# Shaping a minibinder against a papain-family domain

A tryptophan on a beta strand is the landmark of this site, which also takes in neighboring strands, some loops and part of a helix. The target was a eukaryotic peptidase C1A papain C-terminal domain-containing protein, and the binder was a 65-residue miniprotein.

Target sequence: MLGRKKNQAPASGKAKTTDTFQLETEEDIQKAIMTDGPVEAGFTVYKSFMSYQSGVYERHWWKVWDTVEGGHAVKIVGWGVENDTEYWIIANSWSTQWGEDGFFRILRGKNECGIESQVFAGHAAVPSEKDVISEA

Starting binder: MSLRFSDEALRRLLRRLRRMEEEKSDKGKPIVVKDDKGNEVTFSFDGALEVARELLERRGVPFSQ

Here is the predicted structure of the unmutated complex.
């Protein structure tokens, strides 16, 4: 049952209390990171992402040849701003040789590749056995 | 290219994080650091630890501490 915008359901009427919940806004994601540490996020992987090497990754809608390769789960570990470009810092699980030493940066604030629409956190770090291994 | 943090900045960050653990500081507060261009970058405690260790290790910089 994901898709509620904030984890705050009115406790009185239709409270939904779970160990995990979906975060719906940039601000809520930042708050969750500050409160509970890195959060899990899913995003859509396009062909251009496979060749990412450095910088703040961004897709352009008119590149119709840049097709979907699939979905991927990662951890958002932080964020920053560079030359007025807001970005998330993401730990990828592919290789330490890939991207920026195994990390990548992606546009923040515009739901780039869906990075901000499938973000999940648990209050108090989802009682910790949260070894978010996408068993492959 | 890597994330833009100098080796010295990363070692300082690791020492800061380790001291926070030893002193049982509030690890729920954001870790704010500056990159090589002076831009502020914000991590969680665990995120900062992961980034600093990975970058120093990949660069071959010892960080015994």
């Amino acid at each position: 049952m994901l898709g509620r915008k904030k984890n705050q359901a009115p406790a009185s009427g239709k409270a939904k209390t779970t160990d995990t919940f979906q975060l719906e806004t940039e601000e809520d994601i930042q708050k969750a990171i500050m409160t509970d540490g890195p959060v899990e996020a899913g995003f859509t992987v396009y062909k251009s992402f496979m060749s990412y090497q450095s910088g703040v990754y961004e897709r352009h809608w008119w590149k119709v040849w840049d097709t979907v390769e699939g979905g991927h789960a990662v951890k958002i570990v932080g964020w920053g701003v560079e030359n007025d470009t807001e970005y998330w810092i993401i730990a990828n699980s592919w290789s330490t040789q890939w991207g920026e030493d195994g990390f990548f940066r992606i546009l923040r604030g515009k739901n780039e590749c869906g990075i901000e629409s499938q973000v999940f956190a648990g209050h108090a770090a989802v009682p910790s056995e949260k070894d978010v291994i996408s068993e492959a | 290219m890597s994330l833009r943090f100098s080796d010295e900045a990363l070692r300082r960050l690791l020492r800061r994080l380790r001291r926070m653990e030893e002193e049982k500081s509030d690890k729920g507060k954001p870790i704010v650091v500056k990159d090589d261009k002076g831009n502020e970058v914000t991590f969680s405690f665990d995120g900062a630890l992961e980034v600093a260790r990975e970058l120093l290790e990949r660069r071959g910089v010892p960080f015994s501490q």

All structures here were computed, and each mutation's effect was inferred from those predictions, not measured. Each round was built on and compared with the baseline, meaning the best design so far.

## The second helix and the paired strand

At the start, the binder's second strand paired with the target backbone at Trp79, while its second helix lay across target Phe103.

Round 1 changed Glu50 to Phe and Phe63 to Leu. Glu50 had rested against target Phe103, while Phe63 had no steady contact. Carrying both, the binder formed a far stronger predicted interaction and became the baseline. Phe50 packed against target Ala91 and Phe103, and Leu63 made no lasting contact. Covering that nonpolar patch with a ring instead of a carboxylate probably helped, though neither mutation was tested alone.

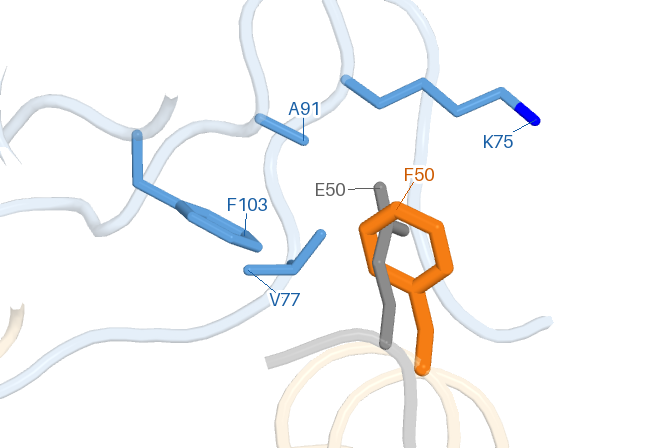
Glu50 to Phe near target Lys75, Val77, Ala91 and Phe103, with the old side chain gray, the new one orange and target residues blue. Throughout, dashed lines are the polar contacts of just the one model drawn; the text follows the consensus of the predictions, so the two can differ.

Round 2 changed Phe43 to Trp and Arg58 to Lys. Strand residue Phe43 had sat on target Val77, Gly78 and Ile89, and helix residue Arg58 had touched target Thr96 and hydrogen-bonded to the Asp101 backbone. Predicted binding trailed the baseline badly. Trp43 kept only Ile89, while Lys58 traded the hydrogen bond and Thr96 contact for a salt bridge to Asp101. The indole may have been too large to seat properly.

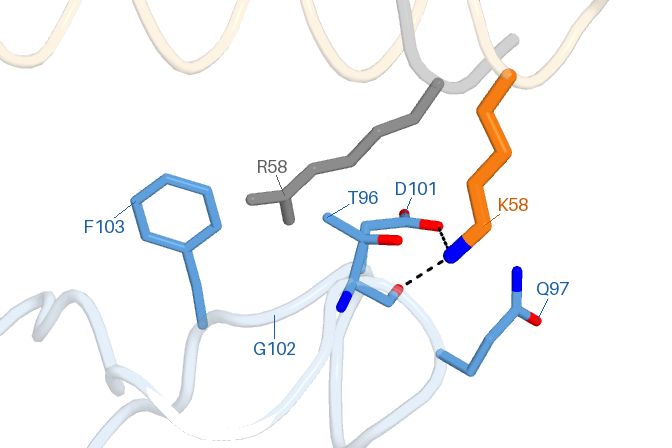
Arg58 to Lys near target Thr96, Asp101, Gly102 and Phe103.

Round 3 changed Asp35 to Glu and Ser44 to Pro. Asp35 had grazed target Tyr87, and Ser44 had nestled against target Ile33 and Met34. With these included, the binder was predicted to fall far short of the baseline. Glu35 lost contact, while Pro44 added target Trp79. Proline lacks a backbone NH and restricts the chain, which may have strained the strand.

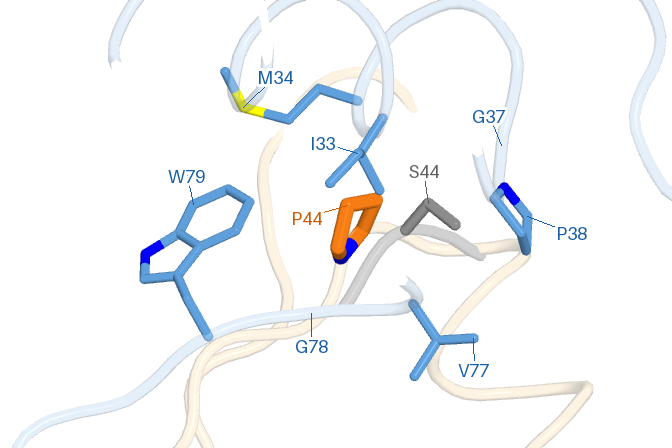
Ser44 to Pro near target Ile33, Met34 and Trp79.

Round 4 changed Ser25 to Gly and Phe50 to Ile. Loop residue Ser25 had no steady contact, and Phe50 had covered target Ala91 and Phe103. The pair was expected to weaken binding greatly. Ile50 kept Phe103 but missed Ala91, suggesting that reach mattered as well as greasiness, although Gly25 could also have loosened its loop.

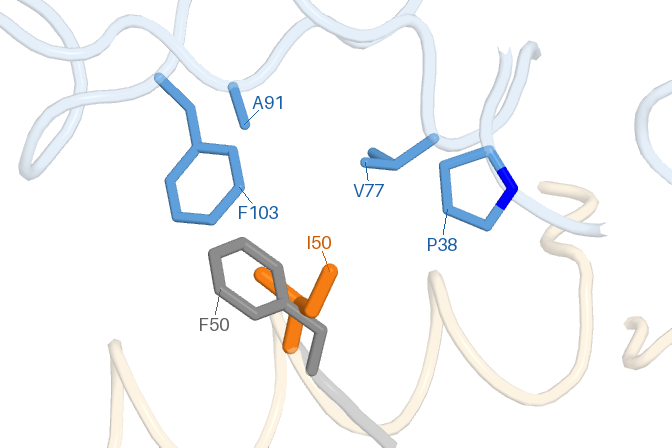
Phe50 to Ile near target Val77, Ala91 and Phe103.

## The N-terminus and the loop around target Asp101

Round 5 changed Met1 to Lys and Arg4 to Tyr. Met1 had touched target Ser54, and Arg4 had formed a salt bridge with target Glu82 while sitting near the like-charged Arg105. The predicted binding verdict was steady, and the baseline stayed. Lys1 brushed target Gly99, Glu100 and Asp101, and Tyr4 packed against Ile89, Glu100 and Arg105. New packing and less repulsion may have offset the lost salt bridge.

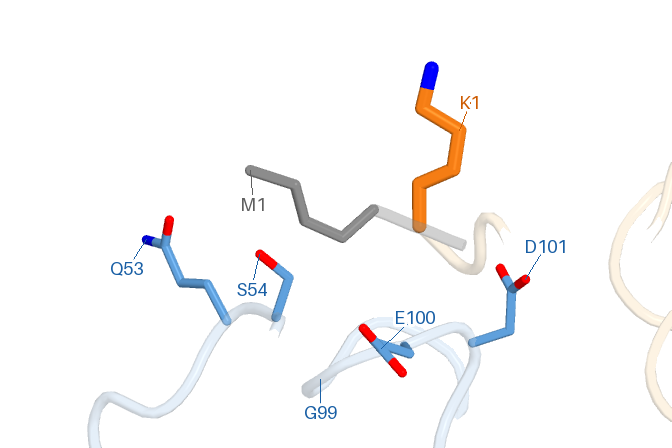
Met1 to Lys near target Ser54, Gly99, Glu100 and Asp101.

Round 6 changed Met1 to Lys and Leu55 to Phe. Met1 had lain against target Ser54, and helix residue Leu55 against target Asp101 and Phe103. Here was the deal with this variant: it bound worse in the model. Lys1 only skimmed Ser54 and Glu100, and Phe55 kept leucine's partners. The contacts offered no clear explanation.

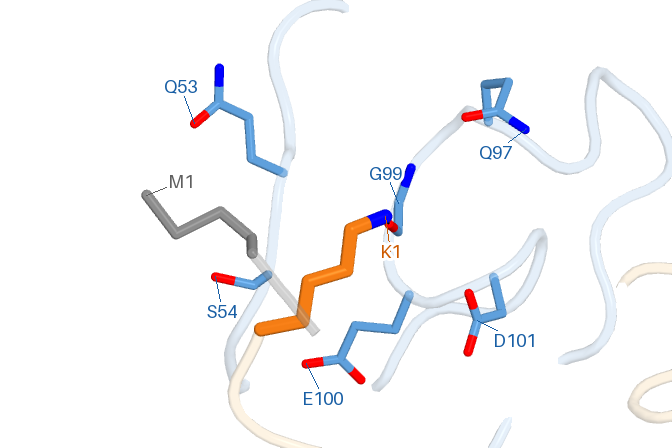
Met1 to Lys near target Ser54, Glu100 and Asp101.

## The strand and the start of the second helix

Round 7 changed Glu40 to Asn and Phe43 to Val. Glu40 had grazed target Gly80 and Val81, and Phe43 had covered Val77, Gly78 and Ile89. With both mutations, the predicted interaction was far weaker. The model could not place the binder with confidence, so no new contacts could be read. Valine was plausibly too short to replace the ring.

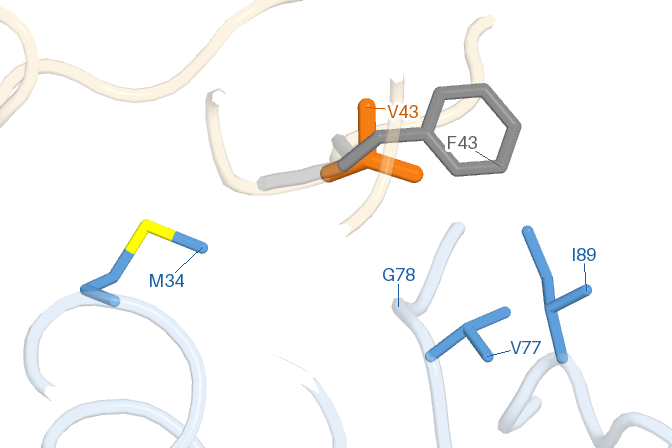
Phe43 to Val near target Val77, Gly78 and Ile89.

Round 8 changed Ser44 to Tyr and Asp46 to Lys. Ser44 had touched target Ile33 and Met34, and Asp46 had just reached target Pro38. Modelled binding lagged behind the baseline. Tyr44 met target Met34 and Trp79, and Lys46 met Asp36 and Gly37. The binder shifted and its Thr42 lost the backbone hydrogen bond to Trp79, perhaps because tyrosine needed more room.

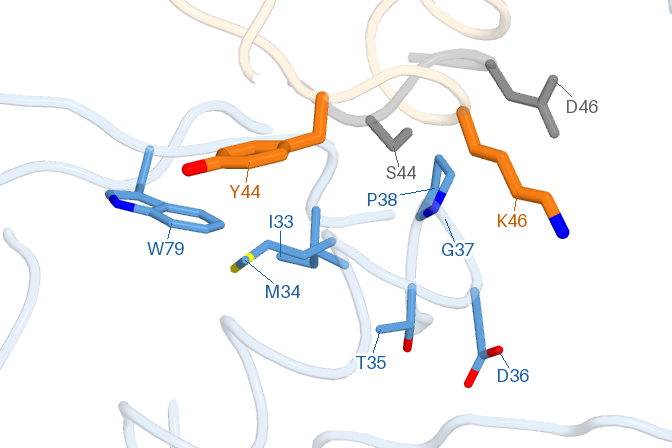
Ser44 to Tyr and Asp46 to Lys near target Ile33, Met34, Asp36, Gly37 and Trp79.

Round 9 changed Asp46 to Pro and Phe50 to Glu. Asp46 had brushed target Pro38, and Phe50 had packed against Ala91 and Phe103. As long as both were present, the binder was predicted to underperform by a wide margin. Pro46 lay against target Gly37 and Pro38, and Glu50 formed a salt bridge with Lys75. That charge pair apparently could not replace the aromatic packing, consistent with round 1.

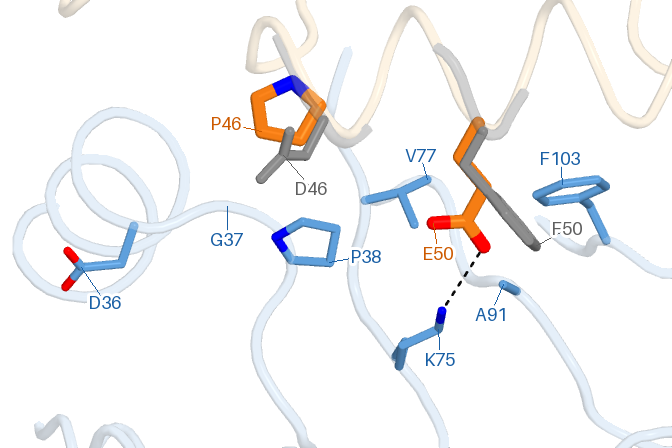
Phe50 to Glu and Asp46 to Pro near target Gly37, Pro38, Lys75, Ala91 and Phe103.

Round 10 changed Phe45 to Tyr and Val51 to Phe. Phe45 had no steady contact, while Val51 had touched target Val77 and Phe103. These mutations were expected to improve binding, and both entered the baseline. Tyr45 stayed off the target, and Phe51 packed against Ile89 and Phe103. The larger ring probably filled the nonpolar surface better, though Tyr45 may have contributed indirectly.

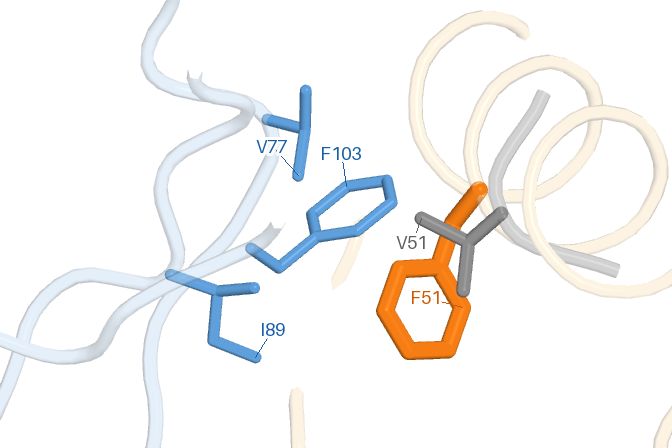
Val51 to Phe near target Val77, Ile89 and Phe103.

Round 11 changed Thr42 to Ile and Asp46 to Gly. Thr42 had packed against target Trp79 and bonded to its backbone, and Asp46 had skimmed target Asp36, Gly37 and Pro38. The computed verdict was worse binding. Ile42 preserved both interactions, and Gly46 still grazed Pro38. The contacts explained little, but glycine may have destabilized the helix.

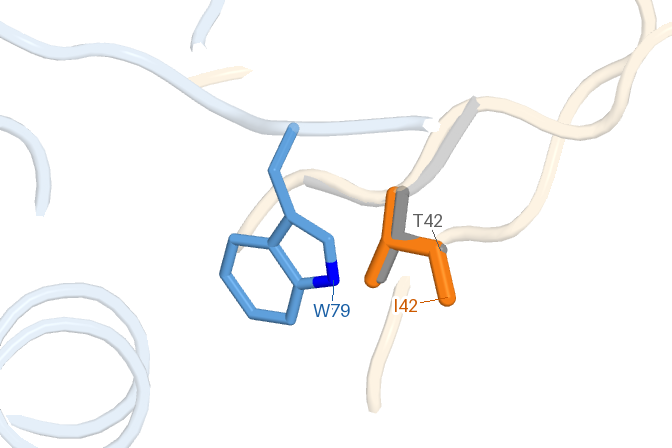
Thr42 to Ile beside target Trp79.

Round 12 changed Thr42 to Lys and Ser44 to Leu. Thr42 had paired with target Trp79, and Ser44, beside target Met34, had by now formed a hydrogen bond to the Ile33 backbone. The upshot was far worse predicted binding. Lys42 kept the pairing. Leu44 touched target Ile33, Gly37 and Pro38 and made a backbone bond to Val77, but gave up Met34 and the Ile33 hydrogen bond. A small hydroxyl side chain seemed better suited here.

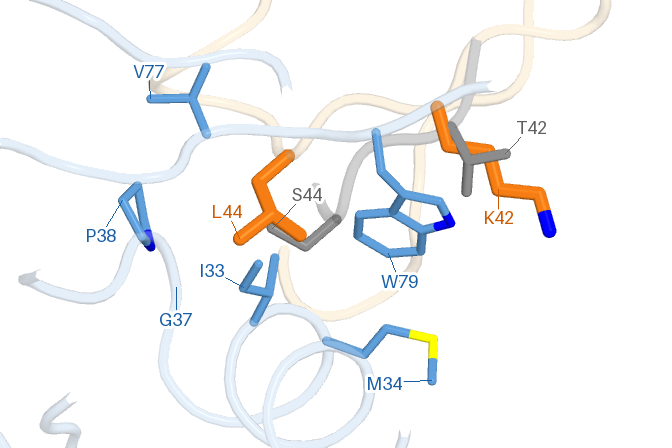
Ser44 to Leu and Thr42 to Lys near target Ile33, Met34, Pro38, Val77 and Trp79.

Round 13 changed Pro30 to Asn and Phe43 to Tyr. Loop residue Pro30 had leaned on target Met34, and Phe43 on Val77, Gly78 and Ile89. Carrying these, the binder made a much weaker modelled interaction. Both kept the same partners, so contacts did not explain the drop. A buried tyrosine hydroxyl or a floppier loop might have been responsible.

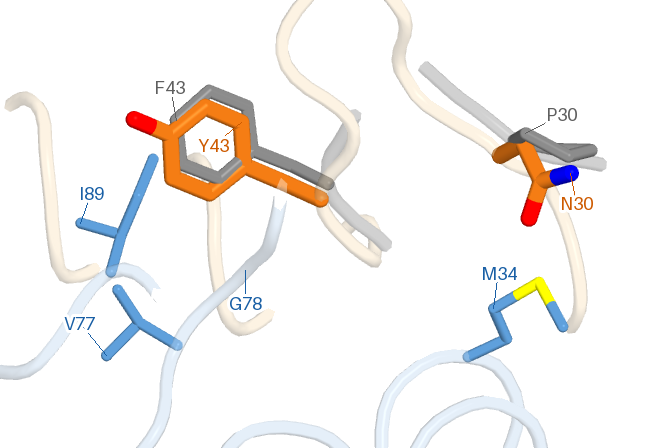
Phe43 to Tyr and Pro30 to Asn near target Met34, Val77, Gly78 and Ile89.

Round 14 tried Ser44 to Tyr and Asp46 to Lys on the newer baseline. Ser44 had held target Ile33 and Met34, and Asp46 had grazed Asp36 through Pro38. Predicted binding fell far behind. The new side chains found their round 8 partners, the Ile33 hydrogen bond disappeared, and binder Pro30 again left Met34. Crowding at position 44 remained a plausible cause.

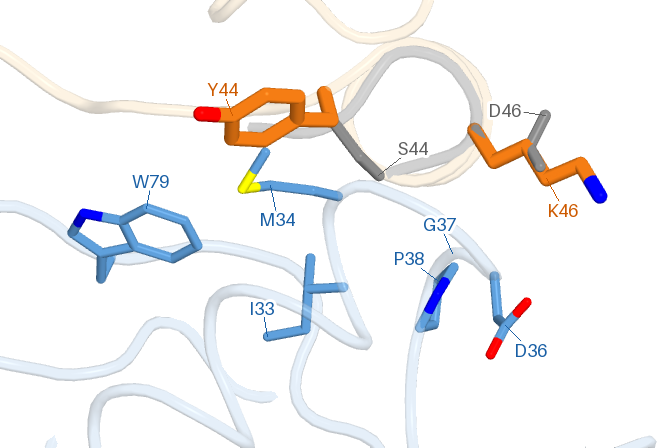
Ser44 to Tyr and Asp46 to Lys near target Ile33, Met34, Asp36, Gly37 and Trp79.

## Around target Arg105 and Phe103, and the strand's edge

Round 15 changed Arg4 to Gln and Leu55 to Phe. Arg4 had pressed against the like-charged target Arg105, and Leu55 against Asp101 and Phe103. With this pair, the binder was predicted to underperform the baseline. Gln4 made no steady contact, and Phe55 found no new partners. Phe55 also appeared in round 6, making its bulk the likelier culprit.

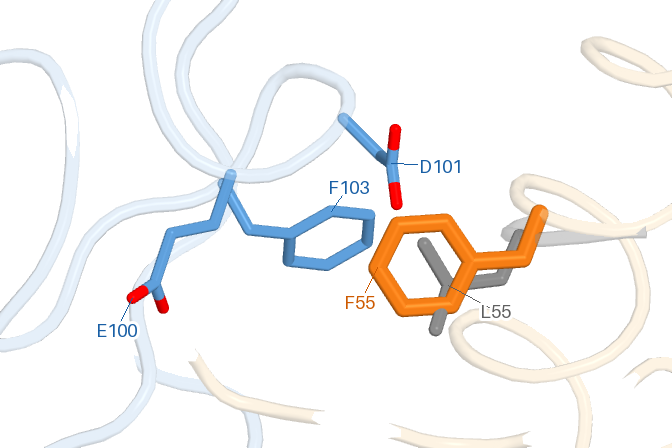
Leu55 to Phe near target Glu100, Asp101 and Phe103.

Round 16 changed Arg4 to Gly and Glu57 to Val. Arg4 had sat against target Arg105, while helix residue Glu57 had no steady contact. The pair was expected to improve binding, and both were carried forward. Neither new residue held the target, but binder Leu3 settled onto Glu100, Phe103 and Arg105. Glycine's flexibility may have allowed this, since removing the charge had not sufficed in rounds 5 and 15. Val57's share was unknown.

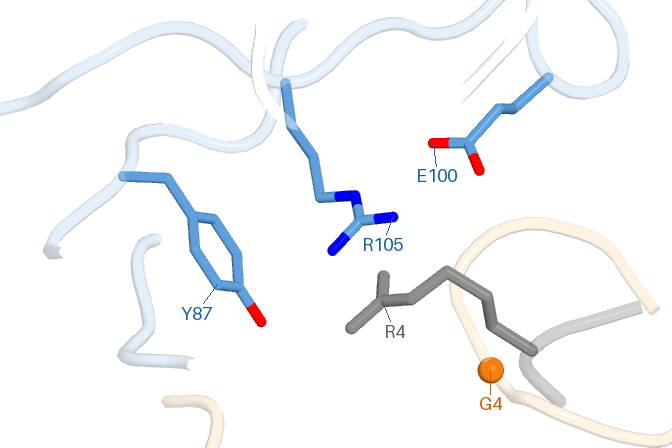
Arg4 to Gly near target Tyr87, Glu100 and Arg105.

Round 17 changed Leu3 to Met and Arg58 to Gln. Leu3 had touched target Glu100, Phe103 and Arg105. Arg58 had packed against Thr96, Gly102 and Phe103 and hydrogen-bonded to the backbone of Asp101 and Gly102. The verdict on predicted binding was a decline. Met3 kept its partners and added a backbone bond to Asp101, while Gln58 touched Thr96 and Asp101 without those hydrogen bonds. Like lysine earlier, glutamine seemed unable to mimic arginine's guanidinium group.

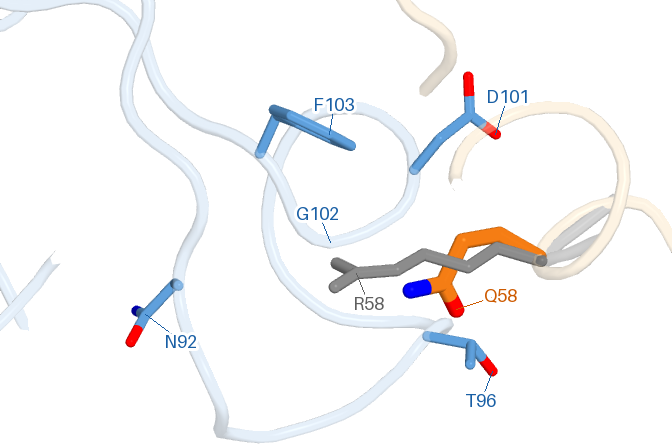
Arg58 to Gln near target Thr96, Asp101, Gly102 and Phe103.

Round 18 changed Glu40 to Met and Asp46 to Glu. Glu40 had brushed target Gly80 and Val81, and Asp46 had brushed Gly37 and Pro38. Here the story was weaker computed binding. Both replacements still made only glancing contact, leaving the cause unclear.

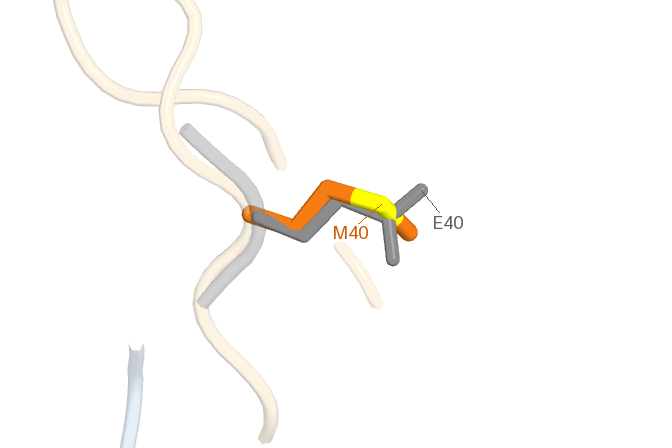
Glu40 to Met, with no target residue close enough to be drawn.

Round 19 changed Phe50 to Glu and Phe51 to Trp. Phe50 had covered target Lys75, Val77 and Ala91, and Phe51 had covered Ile89 and Phe103. With both mutations, the predicted interaction was far weaker. Glu50 formed a salt bridge with Lys75 and touched Phe103, Trp51 lost Ile89, and binder Leu3 slipped off Glu100 and Phe103. Disrupting the nonpolar cluster probably outweighed the salt bridge.

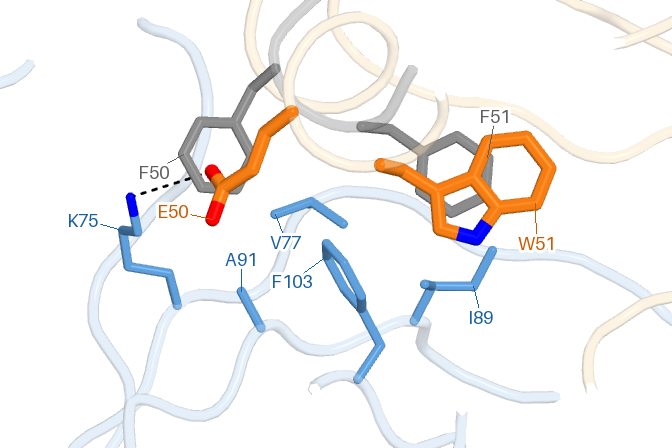
Phe50 to Glu and Phe51 to Trp near target Lys75, Val77, Ile89, Ala91 and Phe103.

## The whole interface

The best design came from round 16, with a confidently modelled interface and far better predicted binding than the start. It carried Gly4, Tyr45, Phe50, Phe51, Val57 and Leu63.

Final binder: MSLGFSDEALRRLLRRLRRMEEEKSDKGKPIVVKDDKGNEVTFSYDGALFFARELLVRRGVPLSQ

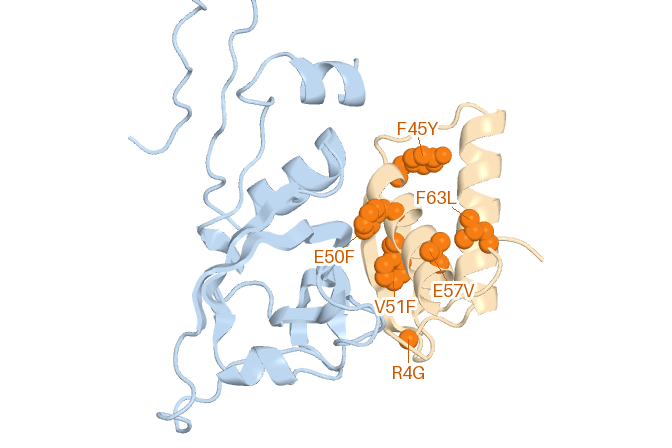
The final complex, with the target pale blue, the binder pale orange and side chains that differ from the start as orange spheres.

Because mutations came in pairs, these preferences are inferences. The predictions favored phenylalanines at binder positions 43, 50 and 51, covering the nonpolar surface of target Val77, Ile89, Ala91 and Phe103. They favored keeping Thr42 paired with target Trp79, and a small hydrogen-bonding serine at 44 beside target Ile33 and Met34. Around the target's Asp101 loop, they favored Arg58 for backbone hydrogen bonds, Leu55 for packing, and a flexible N-terminus that let Leu3 lie down.

The predictions argued against smaller, larger or more polar replacements for Phe43, a charge or shorter side chain at 50, bulk or proline at 44, and a ring at 55. Every variant that replaced Asp46 also fared worse, despite its light contact. Above all, they favored well-fitted nonpolar packing over trading it for a salt bridge.